# Mutating a nanobody against a heavy metal-responsive transcriptional regulator

The target is a heavy metal-responsive transcriptional regulator from Alphaproteobacteria, possibly a single domain of it. Its binding site is largely helical and mixes charged with hydrophobic side chains.

Target sequence: MVPVMLISQIAKQTGVTKDAIRHYVNLGLLRPTPRRAGSRVYKDFSEQDSERLKWIIMGKSLGFTLSEIEHYLTMFMDNNLSREDAAEMFRAKLSEVEDRINQLQTIKARLTEKLETTYSE

Starting nanobody, 116 residues: EVQLVESGGGLVQAGGSLGLSCSASGLTSGISSMGWYRQAPGKQREFVARIYFFLFEEYADTVKGRFTISRDNAKNTVYLQMNSLKPEDTAVYYCSSKDRNFNEYWGQGTLVTVSS

Modelled complex:
């Protein structure tokens, strides 16, 4: 029997909230199978859903948006993500992170100036 | 055809170190992850370590701090460096790889024996 998980189980296993998992399902990033048990319909998450969720978690941890993750996961699974494409994916994200660091450095400088002005006045 | 070939197994004294390697063929740019599992006699196969596309590493609690997984992307080869080995680490170690569709492939295994 192929093991499946309920939403509570995959949420606990991954540390991702149930609301986030429902959102990923609505976006088509996770594709659980509906199963009727009496008057209830459950969503069964497969091992492939677990792998897709790992992809989402890891991509988000590097600052990728869900839209970017969906795009690159689709390219990867369609055999349309070459080694060069993957390198460019990482370079683009690194550039975004570098830009954010520069913005934060500007904010730090402005706060430092405010503190110095307060003491000078 | 996908083939996974492990090497590096052998006999080592407790406290010692051993390095395993696994080479994949037939799984070119489509590898989503590679990892290691182990099976001691009379026990179920258990997870040891895995390295993913985003280069994240995952370890079983029983090996954290002692084992290190790494990957040579140019050779489609995964390595497992095992330090501070214990008799309970004795097992057949299996290489695993998952392709772009998350289909899993297995090697034949290499025996690691840790003597007390």
């Amino acid at each position: 029997m192929v093991p499946v998980m309920l939403i509570s189980q995959i949420a606990k296993q991954t540390g991702v909230t149930k609301d986030a998992i429902r959102h990923y399902v609505n976006l088509g990033l996770l594709r659980p199978t509906p199963r009727r048990a009496g008057s209830r319909v459950y969503k069964d998450f497969s091992e492939q859903d677990s792998e897709r969720l790992k992809w989402i978690i890891m991509g988000k941890s590097l600052g990728f948006t869900l839209s970017e993750i969906e795009h690159y996961l689709t390219m990867f699974m369609d055999n349309n993500l070459s080694r060069e494409d993957a390198a460019e994916m990482f370079r683009a994200k690194l550039s975004e992170v570098e830009d954010r660091i520069n913005q934060l450095q500007t904010i730090k400088a402005r706060l430092t100036e405010k503190l110095e002005t307060t003491y000078s006045e | 055809e996908v083939q996974l070939v492990e090497s590096g197994g052998g006999l080592v004294q407790a406290g010692g170190s051993l390095g395993l390697s696994c080479s994949a063929s037939g799984l070119t740019s489509g590898i989503s992850s590679m990892g290691w599992y182990r099976q001691a006699p009379g026990k179920q196969r258990e997870f040891v370590a895995r390295i993913y596309f985003f280069l994240f590493e995952e370890y079983a609690d029983t090996v954290k701090g002692r084992f290190t997984i790494s990957r040579d992307n140019a050779k489609n080869t995964v390595y497992l460096q095992m330090n501070s080995l214990k008799p309970e680490d004795t097992a057949v170690y299996y290489c695993s790889s998952k392709d772009r569709n998350f289909n899993e492939y297995w090697g034949q295994g290499t025996l690691v024996t840790v003597s007390s």

All structures and binding outcomes here are computed, and none has been measured. Numbering is sequential along each chain rather than by an antibody scheme. Each round mutates the incumbent, the best design so far. Mutated residues always belong to the binder, and the partners they contact belong to the target.

## Round 1

CDR2 receives arginine in place of Tyr52 and serine in place of Phe53. The tyrosine hydrogen-bonds to target Lys54 and touches Met58; the phenylalanine rests on Phe76.

Introduced into the starting design, the pair produces a large predicted loss in binding. No reliable pose emerges. Charge repulsion from target Lys54 may contribute.

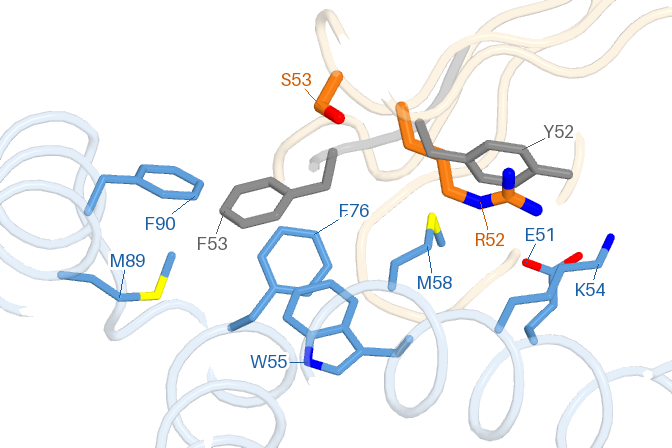
Arg52 and Ser53 overlaid on the earlier pose near target Lys54, Met58 and Phe76, with old side chains gray, new ones orange and target residues blue. These views use one predicted model apiece and draw its polar contacts as dashes; the description keeps to bonds found in a majority of the models.

## Round 2

This round tries asparagine in place of Tyr52, tryptophan in place of Glu58 and phenylalanine in place of Lys98. Tyr52 contacts target Lys54 and Met58, Glu58 grazes Lys54, and Lys98, in CDR3, forms a salt bridge with Glu51.

Binding rises, per the model, and all three mutations are kept. Asn52 only brushes target Met58, Trp58 packs against that methionine, and Phe98 lies along Glu47 and Glu51. Binder Ser33 gains a hydrogen bond to Glu51. Added aromatic packing plausibly outweighs the lost polar bonds.

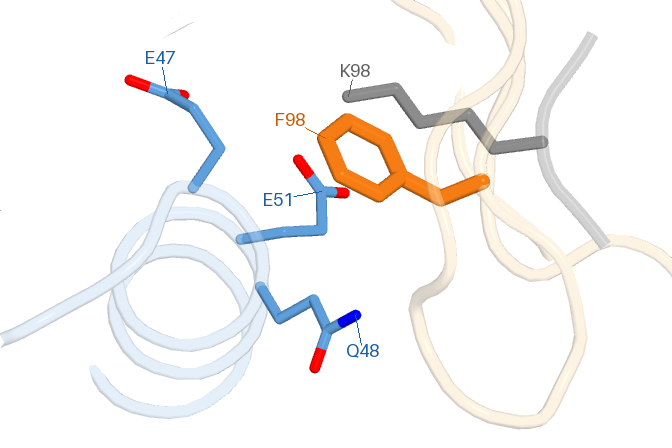
Phenylalanine in place of Lys98, beside target Glu47, Gln48 and Glu51.

## Round 3

The mutations are glycine in place of Ser32, leucine in place of Phe56 and tyrosine in place of Phe98. Ser32, in CDR1, touches target Phe76; Phe56 covers Met58, Leu62 and Phe90; Phe98 meets Glu47 and Glu51.

The variant is likely a much poorer binder than the incumbent. It has no dependable pose, leaving the cause unresolved.

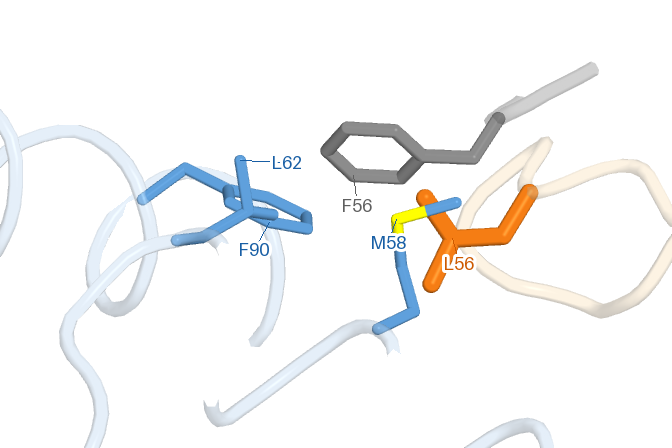
Leucine in place of Phe56, with target Met58, Leu62 and Phe90.

## Round 4

The binder takes leucine in place of Phe53 and glycine in place of Asn101. Phe53 contacts target Phe76, Leu81 and Arg83, while Asn101 skims Gln48 and Met77.

Together they produce a predicted gain in binding and carry forward. Leu53 retains only Phe76, and Gly101 grazes Met77. New hydrogen bonds link binder Ser32 to target Glu51 and Trp55, and framework Tyr37 to Glu47. Smaller side chains may let the binder seat better.

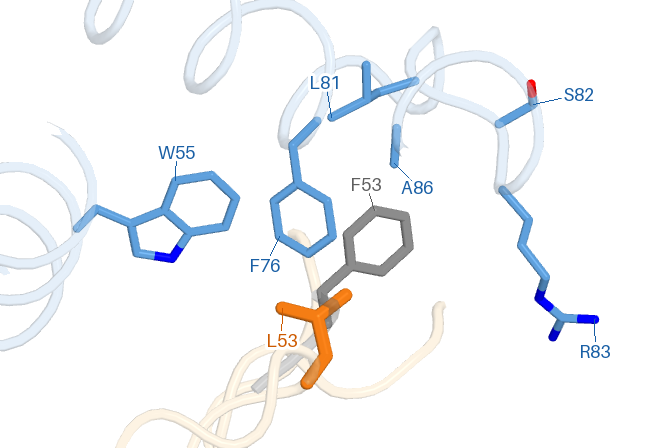
Leucine in place of Phe53, near target Phe76, Leu81 and Arg83.

## Round 5

This variant has leucine in place of Arg50, isoleucine in place of Phe98 and lysine in place of Arg100. Arg50 lies against target Lys54, and Phe98 spans Glu47, Gln48 and Glu51. Arg100 touches Met77 and hydrogen-bonds to Asn79 and the Phe76 backbone.

Modelled binding drops sharply. Leu50 still meets Lys54, but Ile98 keeps only Glu51 and Lys100 only Phe76. The thinner CDR3 contact may explain the drop, though no single mutation can be blamed.

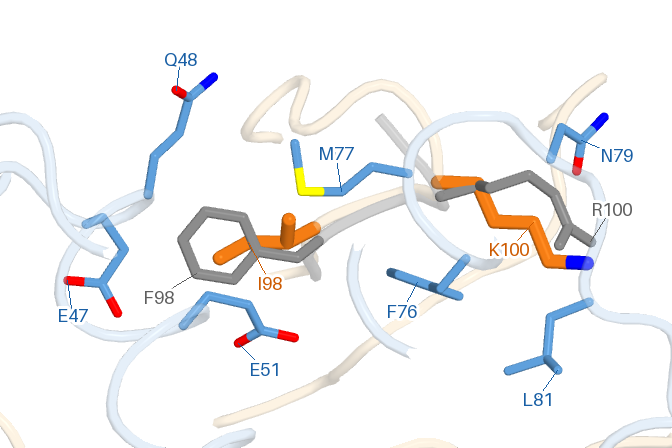
Lys100 and Ile98, with target Glu47, Gln48, Glu51, Phe76, Met77 and Asn79.

## Round 6

The mutations are arginine in place of Gly30, which has no stable contact, and glutamine in place of Glu104, which sits against target Glu47.

The result is likely a better binder and becomes the incumbent. Arg30 finds no steady partner, and Gln104 only brushes Glu47. Binder Arg50 now forms a salt bridge with target Glu51 and Asn52 reaches Trp55, although Ser32 loses its hydrogen bonds. Relief of repulsion between the glutamates is a plausible reason.

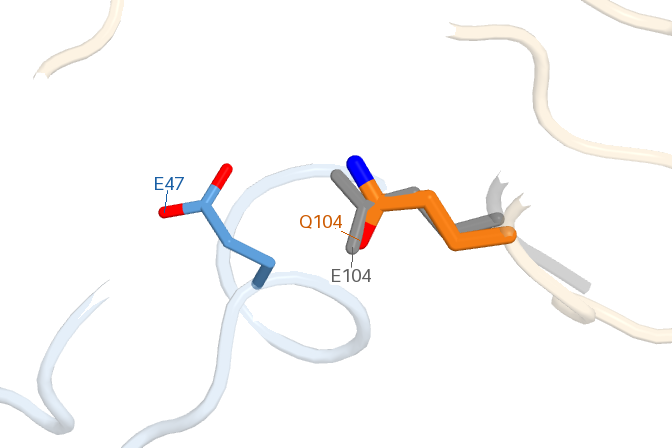
Glutamine in place of Glu104, beside target Glu47.

## Round 7

The binder receives leucine in place of Arg30, which lacks a steady partner, and tyrosine in place of Phe56, which packs against target Met58 and Leu62.

These produce a predicted loss in binding. Leu30 also makes no lasting contact, while Tyr56 keeps Met58 but loses Leu62. A hydroxyl probably suits this hydrophobic patch poorly.

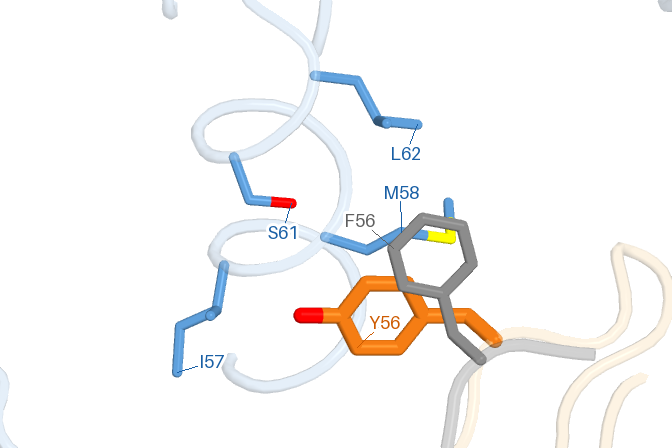
Tyrosine in place of Phe56, near target Met58, Ser61 and Leu62.

## Round 8

This round tries leucine in place of Phe54 and isoleucine in place of Phe102. Phe54 nests among target Trp55, Met58, Ala86 and Phe90. Phe102 packs against Glu51, Arg52 and Met77 and makes a backbone hydrogen bond to Gln48.

Binding falls steeply, per the model. Leu54 retains only Met58 and Phe90, and Ile102 merely grazes Gln48 and Met77. Hydrophobicity alone seems insufficient without the rings' breadth.

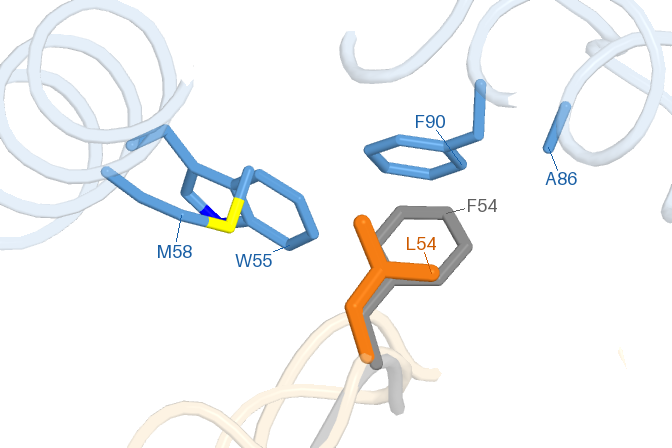
Leucine in place of Phe54, among target Trp55, Met58, Ala86 and Phe90.

## Round 9

The mutations are glycine in place of Ser33, isoleucine in place of Arg50 and tyrosine in place of Phe56. Ser33 and Arg50 both bond to target Glu51; Phe56 covers Met58 and Leu62.

The variant is likely far weaker than the incumbent and cannot be placed with confidence. Stripping Glu51 of these polar partners may compound any cost of Tyr56.

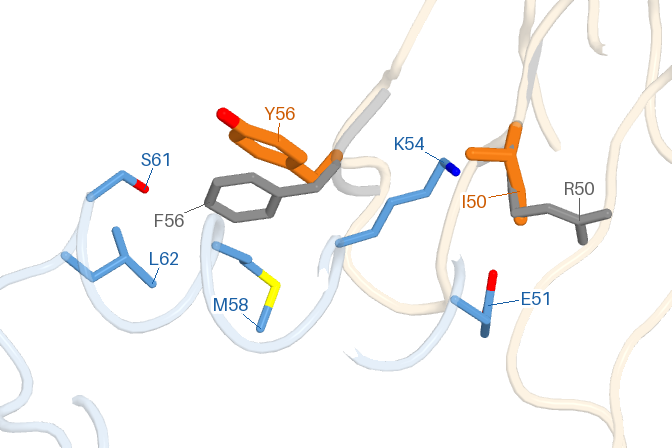
Tyr56 and Ile50 overlaid on the earlier pose, with target Glu51, Lys54, Met58 and Leu62.

## Round 10

The binder takes glycine in place of Ser32, isoleucine in place of Phe56 and tyrosine in place of Phe98. The original residues contact target Phe76, the Met58–Leu62 patch and the Glu47–Glu51 stretch, respectively.

The set produces a large predicted loss in binding, with no trustworthy pose. As in round 3, Gly32 and Tyr98 accompany an aliphatic residue at 56, so their effects remain inseparable.

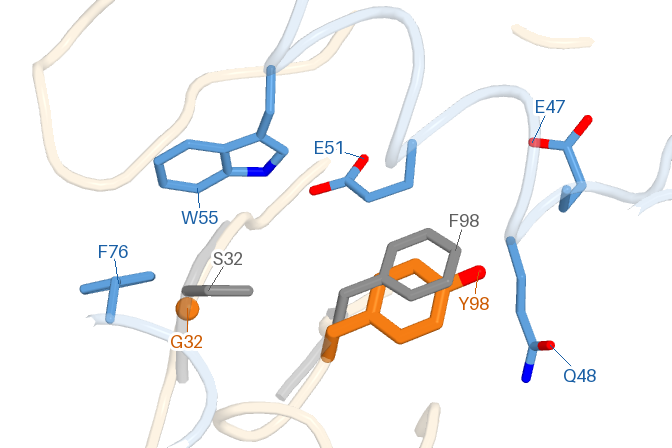
Tyr98 and Gly32 overlaid on the earlier pose, with target Glu47, Gln48, Glu51 and Phe76.

## Round 11

CDR3 receives histidine in place of Arg100 and serine in place of Phe102. Arg100 engages target Phe76, Met77 and Asn79; Phe102 engages Gln48, Glu51, Arg52 and Met77.

Modelled binding drops heavily, and the pose is uncertain. Histidine may lack the reach, and serine the surface, to anchor this loop.

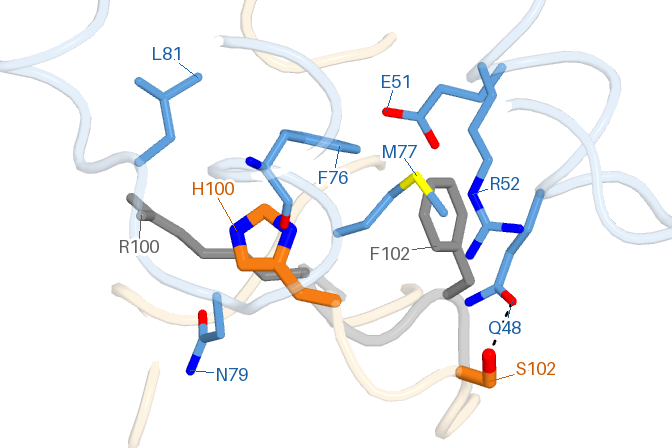
His100 and Ser102, near target Glu51, Arg52, Phe76, Met77 and Asn79.

## Round 12

This variant has leucine in place of Asn52, serine in place of Trp58 and threonine in place of Arg100. These positions contact target Trp55, Lys54 and the Phe76–Asn79 stretch, respectively.

It is likely a much poorer binder. The pose shifts: Leu52 meets Trp55 and Met58, Ser58 has no stable contact, and Thr100 keeps only Phe76. Shortening two long side chains probably removes support for the earlier orientation.

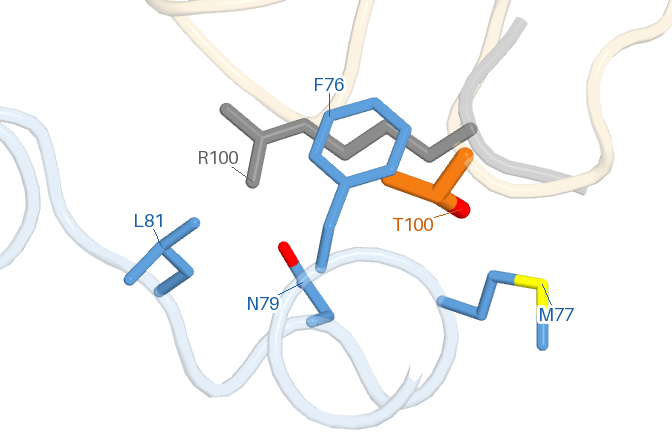
Threonine in place of Arg100, with target Phe76, Met77 and Asn79.

## Round 13

The mutations are alanine in place of Leu53, phenylalanine in place of Leu55 and lysine in place of Arg100. Leu53 touches target Phe76, Leu55 has no steady partner, and Arg100 engages Phe76, Met77 and Asn79.

They produce a predicted gain in binding and are retained. Ala53 still touches Phe76, while Phe55 makes no lasting contact. Unlike in round 5, Lys100 preserves the Met77 contact and the Asn79 hydrogen bond. Binder Phe54 now reaches Phe76, perhaps because alanine leaves it room.

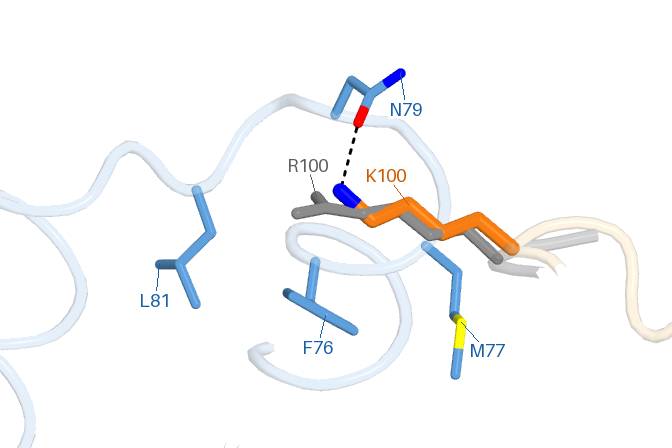
Lysine in place of Arg100, with target Phe76, Met77 and Asn79.

## Round 14

This round tries isoleucine in place of Ser32, leucine in place of Asn52 and tyrosine in place of Phe54. Ser32 touches target Met77, Asn52 touches Trp55, and Phe54 sits among Trp55, Met58, Phe76 and Phe90.

Binding declines sharply, per the model. Ile32 meets Trp55 and Phe76, and Leu52 meets Lys54 and Trp55, but Tyr54 has no stable contact. Its hydroxyl, or crowding by the bulkier neighbors, may exclude it from the pocket.

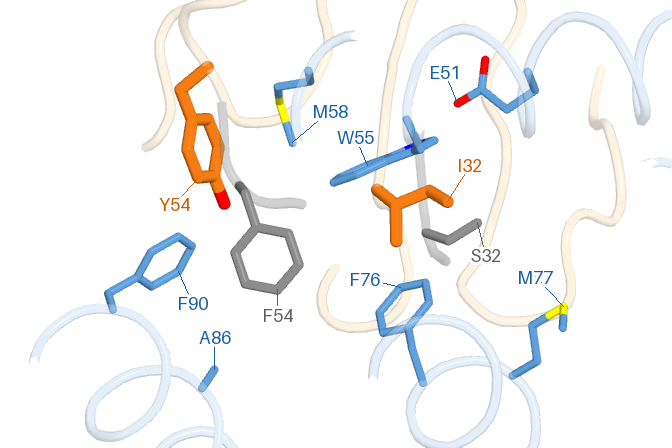
Ile32 and Tyr54, with target Trp55, Met58, Phe76, Met77 and Phe90.

## Round 15

The binder takes tyrosine in place of Ser33, tyrosine in place of Asn52 and leucine in place of Phe56. The original residues contact target Glu51, Trp55 and the Met58–Leu62 patch, respectively.

The variant is likely far weaker and lacks a credible pose. Tyr52 is accommodated in the starting design, so crowding at 33 or the missing ring at 56 is more suspect.

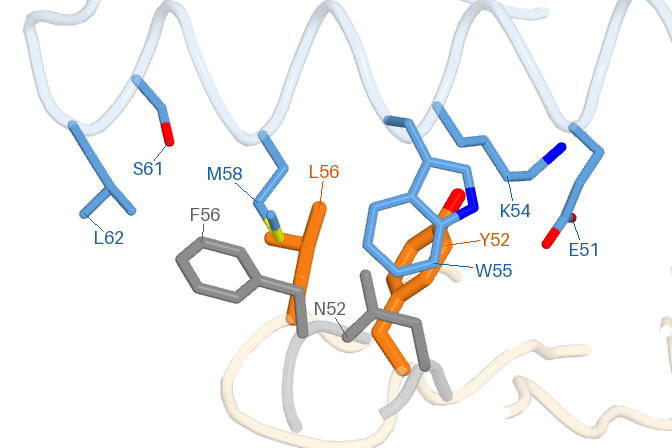
Leu56 and Tyr52 overlaid on the earlier pose, with target Lys54, Trp55, Met58 and Leu62.

## Round 16

The mutations are glycine in place of Ser32, which touches target Met77, and alanine in place of Phe54, which contacts Trp55, Met58, Phe76 and Phe90.

The pair produces a large predicted loss in binding, and no reliable pose is found. Alanine presumably leaves the hydrophobic pocket unfilled, although glycine may also loosen CDR1.

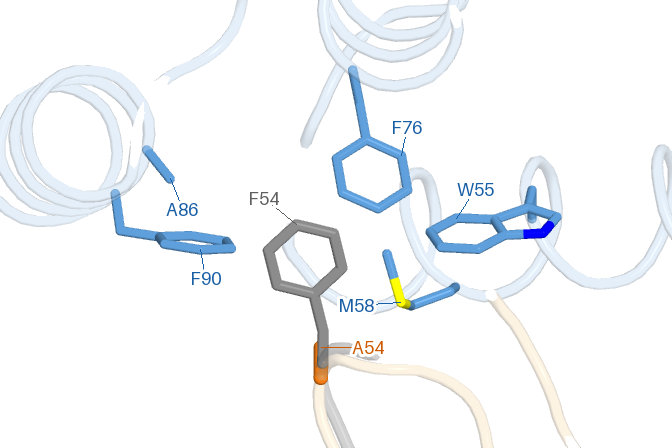
Ala54 overlaid on the earlier pose, among target Trp55, Met58, Phe76 and Phe90.

## The best design and what the target favors

The round 13 design, which accumulates the mutations of rounds 2, 4, 6 and 13, is the best overall. It has a confidently modelled interface and is predicted to bind far better than the starting nanobody.

Final sequence: EVQLVESGGGLVQAGGSLGLSCSASGLTSRISSMGWYRQAPGKQREFVARINAFFFEWYADTVKGRFTISRDNAKNTVYLQMNSLKPEDTAVYYCSSFDKGFNQYWGQGTLVTVSS

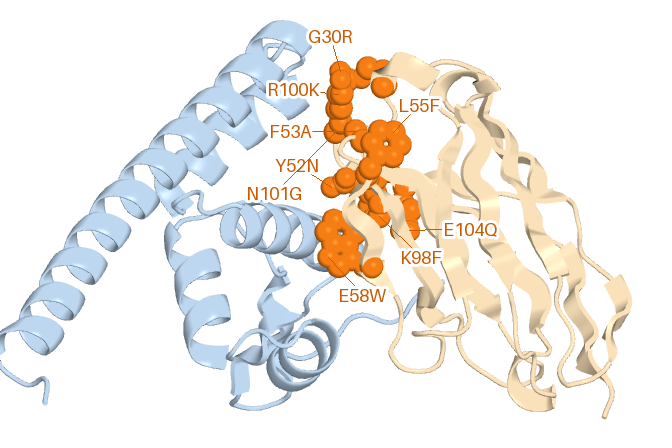
The final complex, with the target pale blue, the binder pale orange and side chains that differ from the start as orange spheres.

Because every round combines mutations, preferences at individual positions are inferences. The predictions favor an aromatic core on the binder: Phe54 in the pocket of target Trp55, Met58, Phe76 and Phe90, Phe56 over Met58 and Leu62, and Trp58 against Lys54 and Met58. In CDR3, they favor Phe98 and Phe102 along the helix bearing target Glu47 to Arg52.

Around this core, they favor binder Ser33 and Arg50 as polar partners for target Glu51, and lysine or arginine at 100 to reach Asn79. Compact residues suit binder positions 32, 52, 53 and 101, here serine, asparagine, alanine and glycine.

The predictions argue against an acidic side chain facing target Glu47, glycine or isoleucine at binder position 32, and removal of the partners of Glu51. Above all, they disfavor replacing the core phenylalanines: every variant that puts a smaller residue or tyrosine at 54, 56, 98 or 102 in place of one is predicted to bind worse.